# Side-chain edits to a minibinder against a Staphylococcaceae stress protein

Target, a stress protein from Staphylococcaceae (possibly a single domain): MKIKLLSATILSTTLLLTACGGNEGKNDAQTEQKQKEVTIDTLIKSFDDKGLSVKDVKKMSHEDFGPAPMKSKEAKQFVVEKDMNARLFYYDNENDLKEMKKYYDQLGKESAMLFSHTYAKGKFLIQANGSIDEKVFKKYTDVMDKEIK

Starting minibinder, 87 residues: SEESREYTRKIVEDILKKLGIKPEEIPEVIEKMKEKPEEYADAIGALKFLKRLLEEEDAGELAAAARQRLDGMNIKKLKKFVEEVMQ

The two are predicted to dock like this:
């Protein structure tokens, strides 16, 4: 049985559910503990819940950086629009986050073709293809603002 | 270091391969693009940046960021411009 997601429905589904109350409370507590921690996966779920595109989610690895170091603890890439990706990074070290953001921002100063939308909140960095509309990008950063303390 | 420069070069060469040009061809492509600077200004900037990366020592992360950014639509657009001037 998976737990997911059907909590409100669970409240209503058990016409014979007198004994299930205890288990339901236990499941709710575990779900709440997980939702207290903000991760790349919970942010992507929040994007999806708001109707934002997060297609083809792929875990990034050292190979995505070639021989260059991958300094983030975790990163995932997803499609926002055809041929336009975004990348969400989590860093243990905020200086490494700032350095990566600086690299993306520096590229945009070299050429408009190299411009990225970037946003940092807490230990998370999002980078999105610069051809994505600024108003579309803001919807993602608004979710990040709400979820990341 | 020589190792760091090699990392940067490999990444830049991967980008250039997608554009259908060799590193030594970058100056020629730029000069041809300068014949219509209003049309190619952004492409010239990108190519000049890639050329500078070939001479940098500790630019591997920056080069990786550039490769990631030049995915999808932007690599296709840059390739089209290169093809237009090199025909």
């Amino acid at each position: 049985m998976k737990i997911k997601l059907l909590s409100a429905t669970i409240l209503s589904t058990t016409l014979l559910l007198t004994a299930c109350g205890g288990n339901e409370g236990k499941n709710d507590a575990q779900t709440e503990q997980k939702q207290k921690e903000v991760t790349i996966d919970t942010l992507i779920k929040s994007f999806d819940d708001k109707g934002l595109s997060v297609k083809d989610v792929k875990k990034m690895s050292h190979e995505d950086f070639g021989p260059a170091p991958m300094k983030s603890k975790e990163a995932k890439q997803f499609v926002v629009e055809k041929d336009m990706n975004a990348r969400l990074f989590y860093y243990d070290n905020e200086n490494d986050l700032k350095e990566m953001k600086k690299y993306y921002d520096q590229l945009g100063k070299e050429s408009a073709m190299l411009f990225s939308h970037t946003y940092a909140k807490g230990k998370f960095l999002i980078q999105a293809n610069g051809s994505i509309d600024e108003k579309v990008f803001k919807k993602y950063t608004d979710v990040m603002d709400k979820e990341i303390k | 270091s020589e190792e760091s420069r090699e990392y940067t070069r490999k990444i830049v060469e991967d980008i250039l391969k997608k554009l259908g040009i060799k590193p030594e061809e970058i100056p020629e492509v730029i000069e041809k693009m300068k014949e219509k600077p209003e049309e190619y200004a952004d492409a010239i900037g990108a190519l000049k940046f890639l050329k500078r990366l070939l001479e940098e020592e500790d630019a591997g992360e920056l080069a990786a960021a550039a490769r990631q950014r030049l995915d999808g639509m932007n690599i296709k657009k840059l390739k089209k411009f290169v093809e237009e001037v090199m025909q």

In the starting model, binder helix 4 lay across the target's Phe65, Tyr103, Tyr104 and Leu107. Helices 3 and 5 flanked the target's Met113 and Leu114, helix 5 also reached its Asp83 and Met84, and helix 1 met its Pro67. All structures were modeled, and every effect on binding is a prediction drawn from them rather than a measurement. Each candidate was made by editing the running best, initially the starting design, and was compared with it.

## Contacts around target residues 103 to 114

Asp42 to Phe, in binder helix 3, greatly reduced predicted binding. The aspartate had formed a backbone hydrogen bond with target Ser111 and rested against target Met113. The candidate could not be placed reliably on the target, so its contacts offered no explanation, though the ring may have been too bulky.

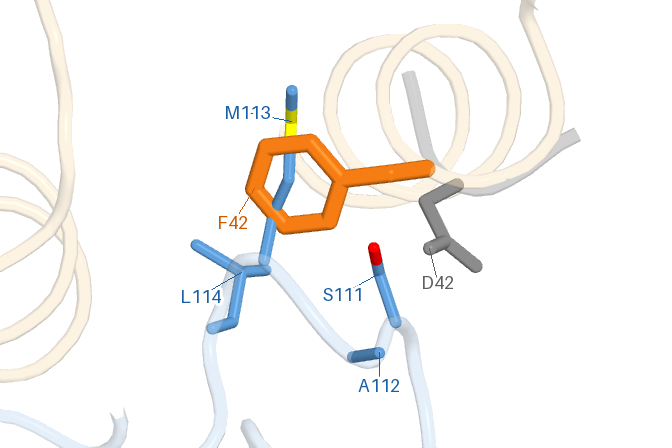
Asp42 to Phe near target Ser111, Met113 and Leu114, with the variant laid onto the earlier pose; close-ups show the old side chain gray, the new one orange and target residues blue. Only one of the repeated predictions is pictured each time, with dashes for its possible hydrogen bonds; the text goes by what most predictions agree on, which may be fewer bonds.

With Leu70 to Glu, in helix 4, the candidate ranked far lower. Leucine had lain against target Leu114, whereas glutamate found no lasting partner, and the backbone bond between binder Met73 and target Asp83 disappeared. A carboxylate probably suited this nonpolar surface poorly.

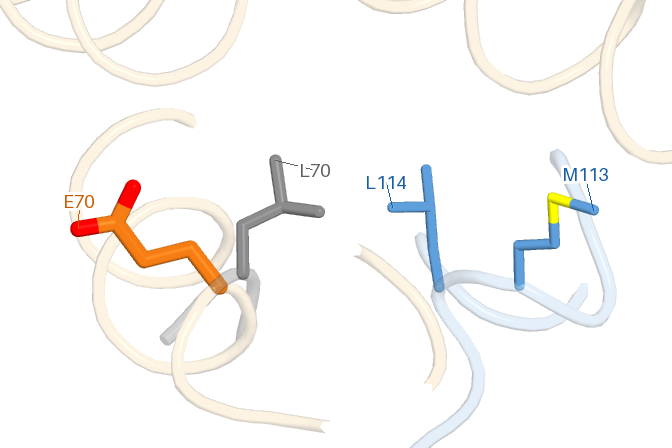
Leu70 to Glu beside target Met113 and Leu114.

Leu62 to Val together with Leu70 to Ala gave much weaker predicted binding. These helix 4 leucines had covered the target's Tyr103, Gln106, Leu107 and Leu114, and no dependable binding pose emerged without them. Both edits removed hydrophobic bulk, but their effects could not be separated.

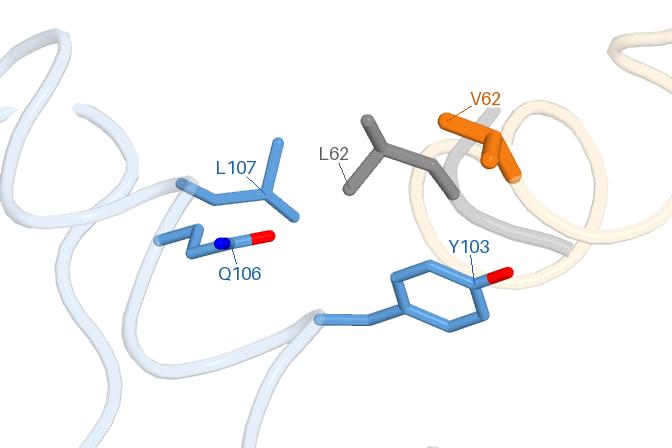
Leu62 to Val beside target Tyr103, Gln106 and Leu107.

Asp42 to Gly, paired with Leu78 to Glu in helix 5, reduced predicted binding. Glycine kept the backbone bond to target Ser111 but lost contact with target Met113. Glutamate still reached that methionine, placing a charge against a nonpolar side chain. Either this mismatch or glycine's tendency to loosen helices could have contributed.

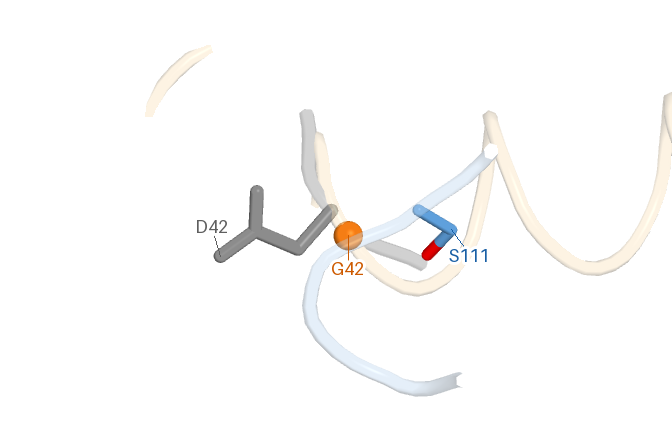
Asp42 to Gly beside target Ser111, with the old binder laid onto the new pose.

## Helices 4 and 5 across the site

The candidate combining Ala65 to Asn in helix 4 and Met73 to Val in helix 5 ranked far lower. Asparagine still met target Tyr104, but brought a larger, polar group to that aromatic surface. Valine only grazed target Asp83, losing methionine's backbone bond to it and its contact with target Met84. Neither edit was tested alone.

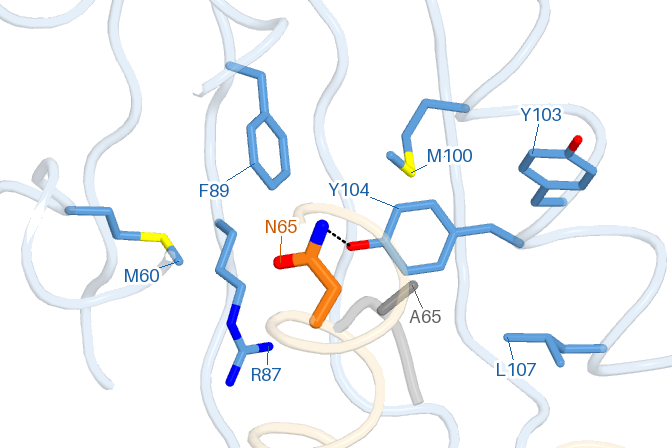
Ala65 to Asn among target residues including Met100, Tyr103, Tyr104 and Leu107.

Met73 to Ile with Leu78 to Phe improved predicted binding, and this candidate became the running best. Isoleucine preserved both the backbone bond to target Asp83 and the contact with target Met84, while phenylalanine took over the contact with target Met113. The partners were the same, so the contacts did not explain the gain. Aromatic rings often pair well with methionine, but the benefit could have come from either edit.

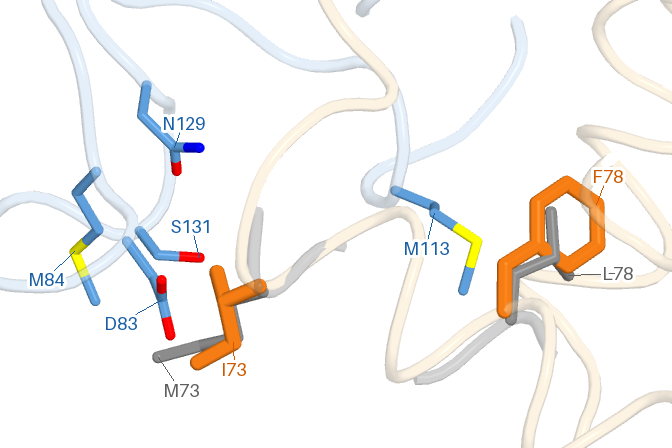
Met73 to Ile and Leu78 to Phe, with target Asp83, Met84 and Met113.

Leu62 to Ala sharply reduced predicted binding. Leucine had spanned the target's Tyr103, Gln106 and Leu107, while alanine reached only Tyr103. This single edit suggested that a methyl group was too small to cover that face of the target helix.

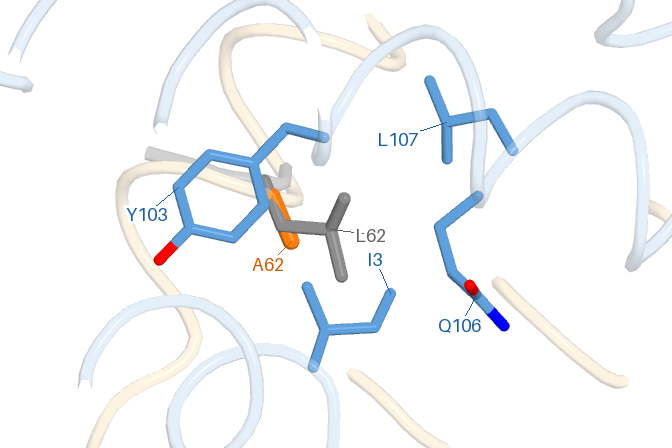
Leu62 to Ala beside target Tyr103, Gln106 and Leu107.

For Ala66 to Ser plus Gln68 to His, both in helix 4, predicted binding was much weaker. Serine did not maintain alanine's contact with target Leu107. Histidine kept glutamine's hydrogen bonds to target Tyr104 and the target Asp64 backbone, and nestled against target Met60, Phe65 and Arg87, but lost the backbone bond to Arg87. That loss and the hydroxyl near Leu107 were both plausible causes.

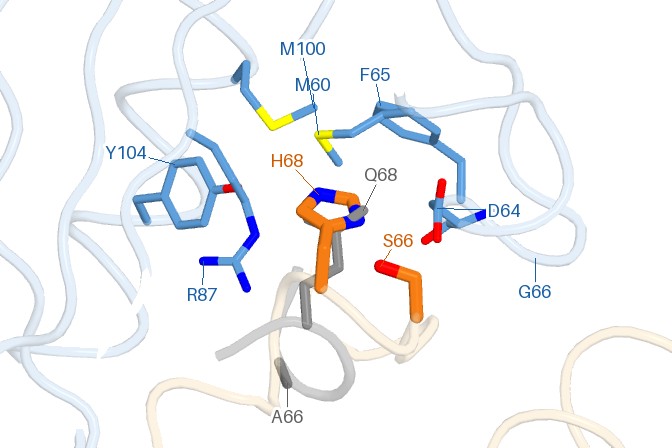
Gln68 to His and Ala66 to Ser, with target Met60, Asp64, Phe65, Arg87 and Tyr104.

Gln68 to Leu ranked higher and was carried forward. Leucine gave up the hydrogen bonds to target Asp64 and Tyr104, kept the backbone bond to target Arg87, and settled against the target's Met60, Asp64, Phe65 and Arg87. Burying a nonpolar side chain here apparently outweighed the lost polar contacts. Histidine had reached similar neighbors, but with a polar ring and a second edit.

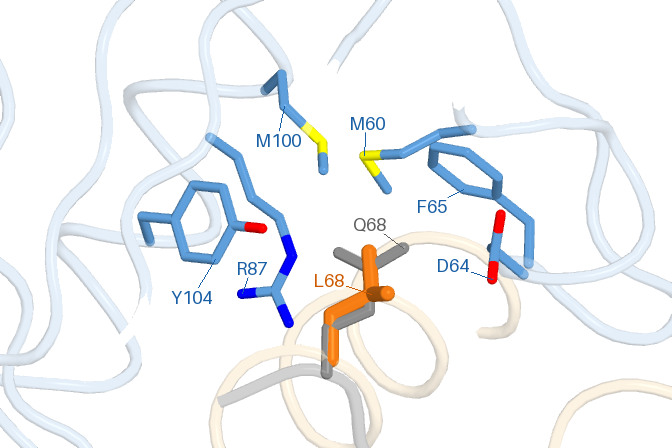
Gln68 to Leu among target Met60, Asp64, Phe65, Arg87 and Tyr104.

After Leu62 to Trp, predicted binding was far weaker. Tryptophan retained leucine's current partners, target Tyr103 and Leu107, and reached target Gln106 too, so lost contacts did not account for the result. Taken with the smaller replacements, this suggested that the position needed leucine's shape rather than bulk alone.

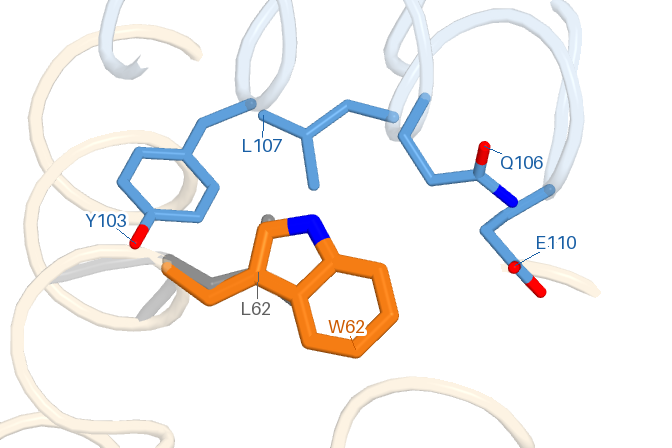
Leu62 to Trp beside target Tyr103, Gln106, Leu107 and Glu110.

Ala43 to Val in helix 3, combined with Ala65 to Gly, strongly reduced predicted binding. Position 43 remained at the fringe of target Met113. Glycine lost alanine's contact with target Tyr104 and only brushed target Leu107. Both replacements at position 65 had now fared poorly, consistent with a snug site for a methyl group, although each came with another edit.

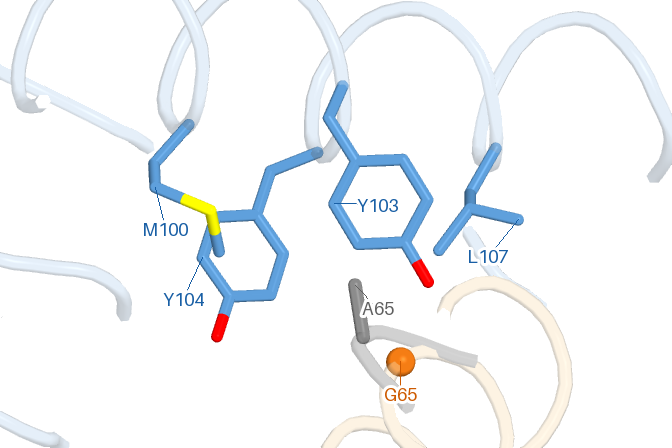
Ala65 to Gly near target Met100, Tyr103, Tyr104 and Leu107.

A candidate carrying Ala43 to Phe and Arg67 to His ranked lower. Phenylalanine made fuller contact with target Met113 than alanine had. In helix 4, histidine lost arginine's hydrogen bond to the target Asp64 backbone and only skimmed target residues 64 to 66. The shorter side chain may have been unable to reach, though crowding by the phenylalanine was not excluded.

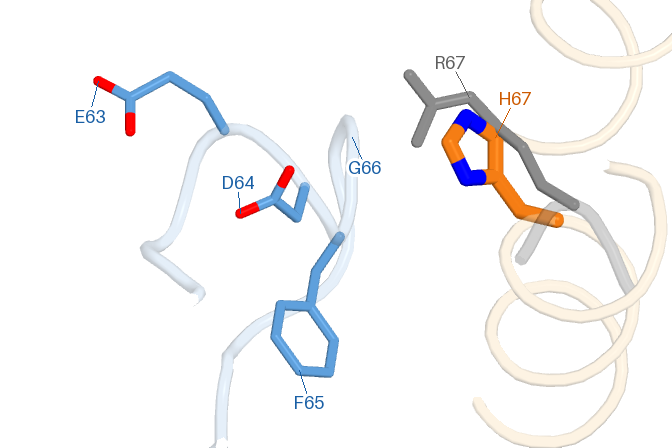
Arg67 to His beside target Glu63, Asp64, Phe65 and Gly66.

Ile73 to Thr with Phe78 to Val weakened predicted binding. Threonine held the backbone bond to target Asp83 but no longer touched target Met84. Valine still met target Met113, yet binder Asn74 and Phe81 lost their contacts with it. Smaller side chains probably left helix 5 less well seated.

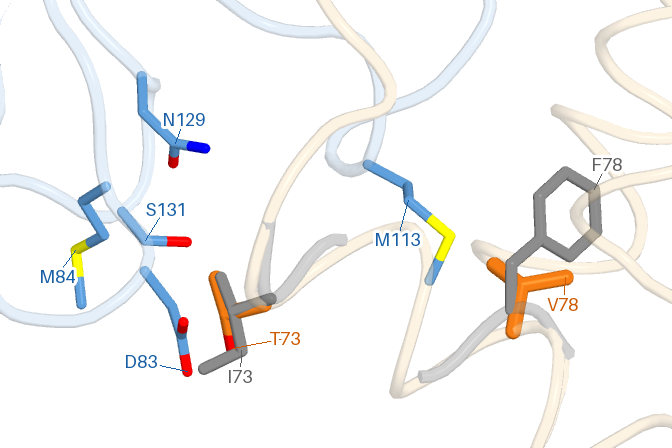
Ile73 to Thr and Phe78 to Val, with target Asp83, Met84 and Met113.

Predicted binding was stronger with Gly60 to Glu and Arg69 to Ala, both in helix 4, and the pair entered the running best. Glutamate rested against target Ala68, which glycine had hardly reached. Arginine had contacted target Leu114, Phe115 and Asn129 and hydrogen-bonded to Ser116 and the Phe115 backbone, whereas alanine made only glancing contacts. Meanwhile, binder Leu70 gained target Met113, and binder Asp71 gained a backbone bond to target Asn129. Removing a large, charged side chain may have let its neighbors settle, or replacing glycine may have steadied the helix.

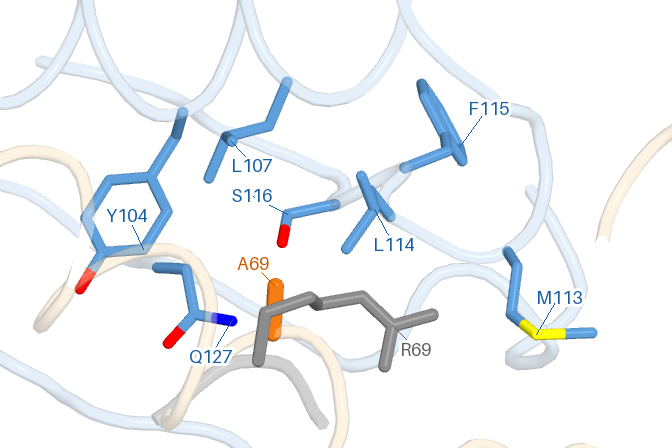
Arg69 to Ala among target Leu107, Met113, Leu114, Phe115, Ser116 and Gln127.

## Target Asn129 and the loop around Pro67

Tyr7 to Leu in helix 1, with Asn74 to Thr in helix 5, left predicted binding essentially unchanged, and the running best stood. Leucine met target Pro67 as tyrosine had. Threonine kept the hydrogen bond to target Asn129 and exchanged a bond to the target Met113 backbone for a packing contact. Each seemed an adequate substitute, unless their effects canceled.

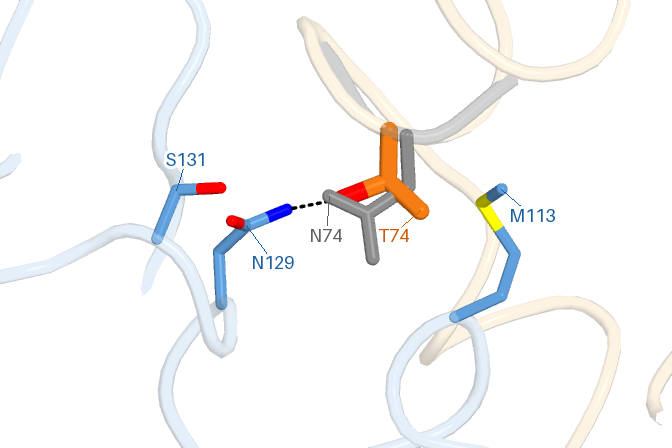
Asn74 to Thr near target Met113, Asn129 and Ser131.

Lys10 to Phe in helix 1 and Glu61 to Ala in helix 4 together ranked about level with the running best and were not kept. Phenylalanine leaned on target Pro67, which lysine had only approached. Alanine retained target Tyr103 but lost the contact with target Pro69 and the salt bridge to target Lys71. It also removed a negative charge near target Glu99, which may have offset those losses.

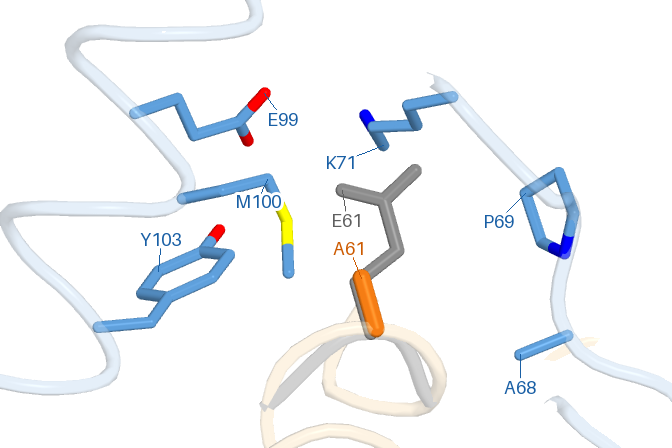
Glu61 to Ala near target Pro69, Lys71, Glu99 and Tyr103.

Glu61 to Asp made no appreciable difference to predicted binding and was not adopted. The shorter acid lost target Pro69 but kept target Tyr103, the salt bridge to target Lys71 and the proximity to target Glu99. Attraction and repulsion presumably stayed in similar balance.

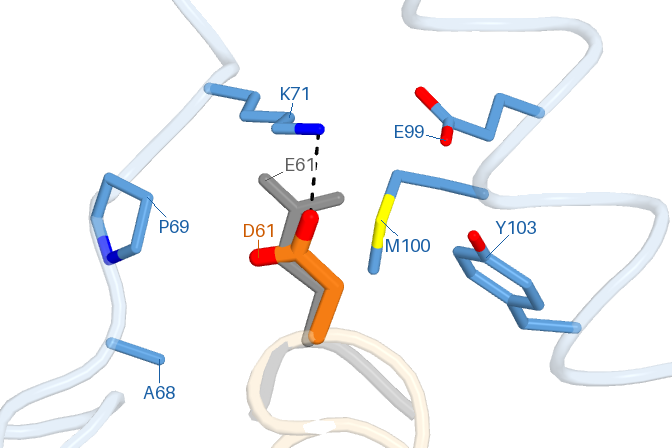
Glu61 to Asp near target Pro69, Lys71, Glu99 and Tyr103.

With Tyr7 to Asn, predicted binding was about the same, so the running best was retained. Asparagine still touched target Pro67 and added a hydrogen bond to its backbone. As with leucine, the aromatic ring appeared dispensable here.

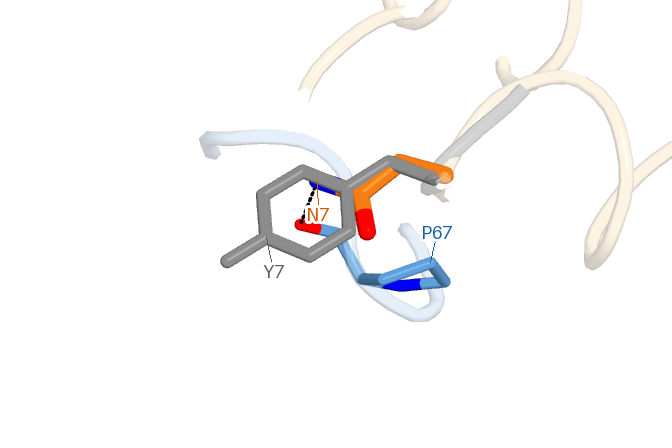
Tyr7 to Asn beside target Pro67.

## The resulting interface

The overall best design carried Gly60 to Glu, Gln68 to Leu, Arg69 to Ala, Met73 to Ile and Leu78 to Phe. It ranked far higher than the start, and its interface was predicted with confidence.

Its sequence: SEESREYTRKIVEDILKKLGIKPEEIPEVIEKMKEKPEEYADAIGALKFLKRLLEEEDAEELAAAARLALDGINIKKFKKFVEEVMQ

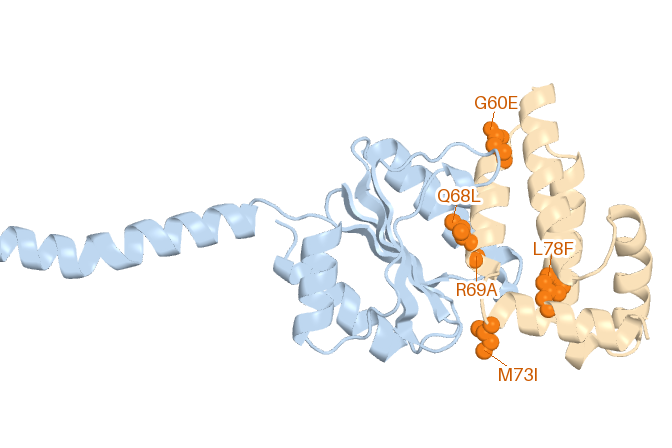
The whole final complex, with the target pale blue, the binder pale orange and side chains that differ from the start shown as orange spheres.

The predictions favored a closely fitted nonpolar face on binder helix 4. Single edits supported Leu62 against target Tyr103 and Leu107, Leu68 against target Met60 and Phe65, and Leu70 against target Leu114. Paired edits pointed, less certainly, to alanines at binder positions 65 and 66 and to sizable hydrophobic residues at 73 and 78, facing target Met84 and Met113. They also favored Glu60 with Ala69, and keeping Arg67 within reach of the target Asp64 backbone.

Changes to avoid, according to the models, were a smaller or much larger residue at binder position 62, an acid at 70 and probably 78, and phenylalanine in place of Asp42. Binder positions 7 and 61 tolerated varied side chains, as 10 and 74 appeared to. Overall, the predictions favored matching shape on the target's hydrophobic surface and preserving backbone hydrogen bonds to its Asp83 and Arg87, even at the cost of some side-chain hydrogen bonds.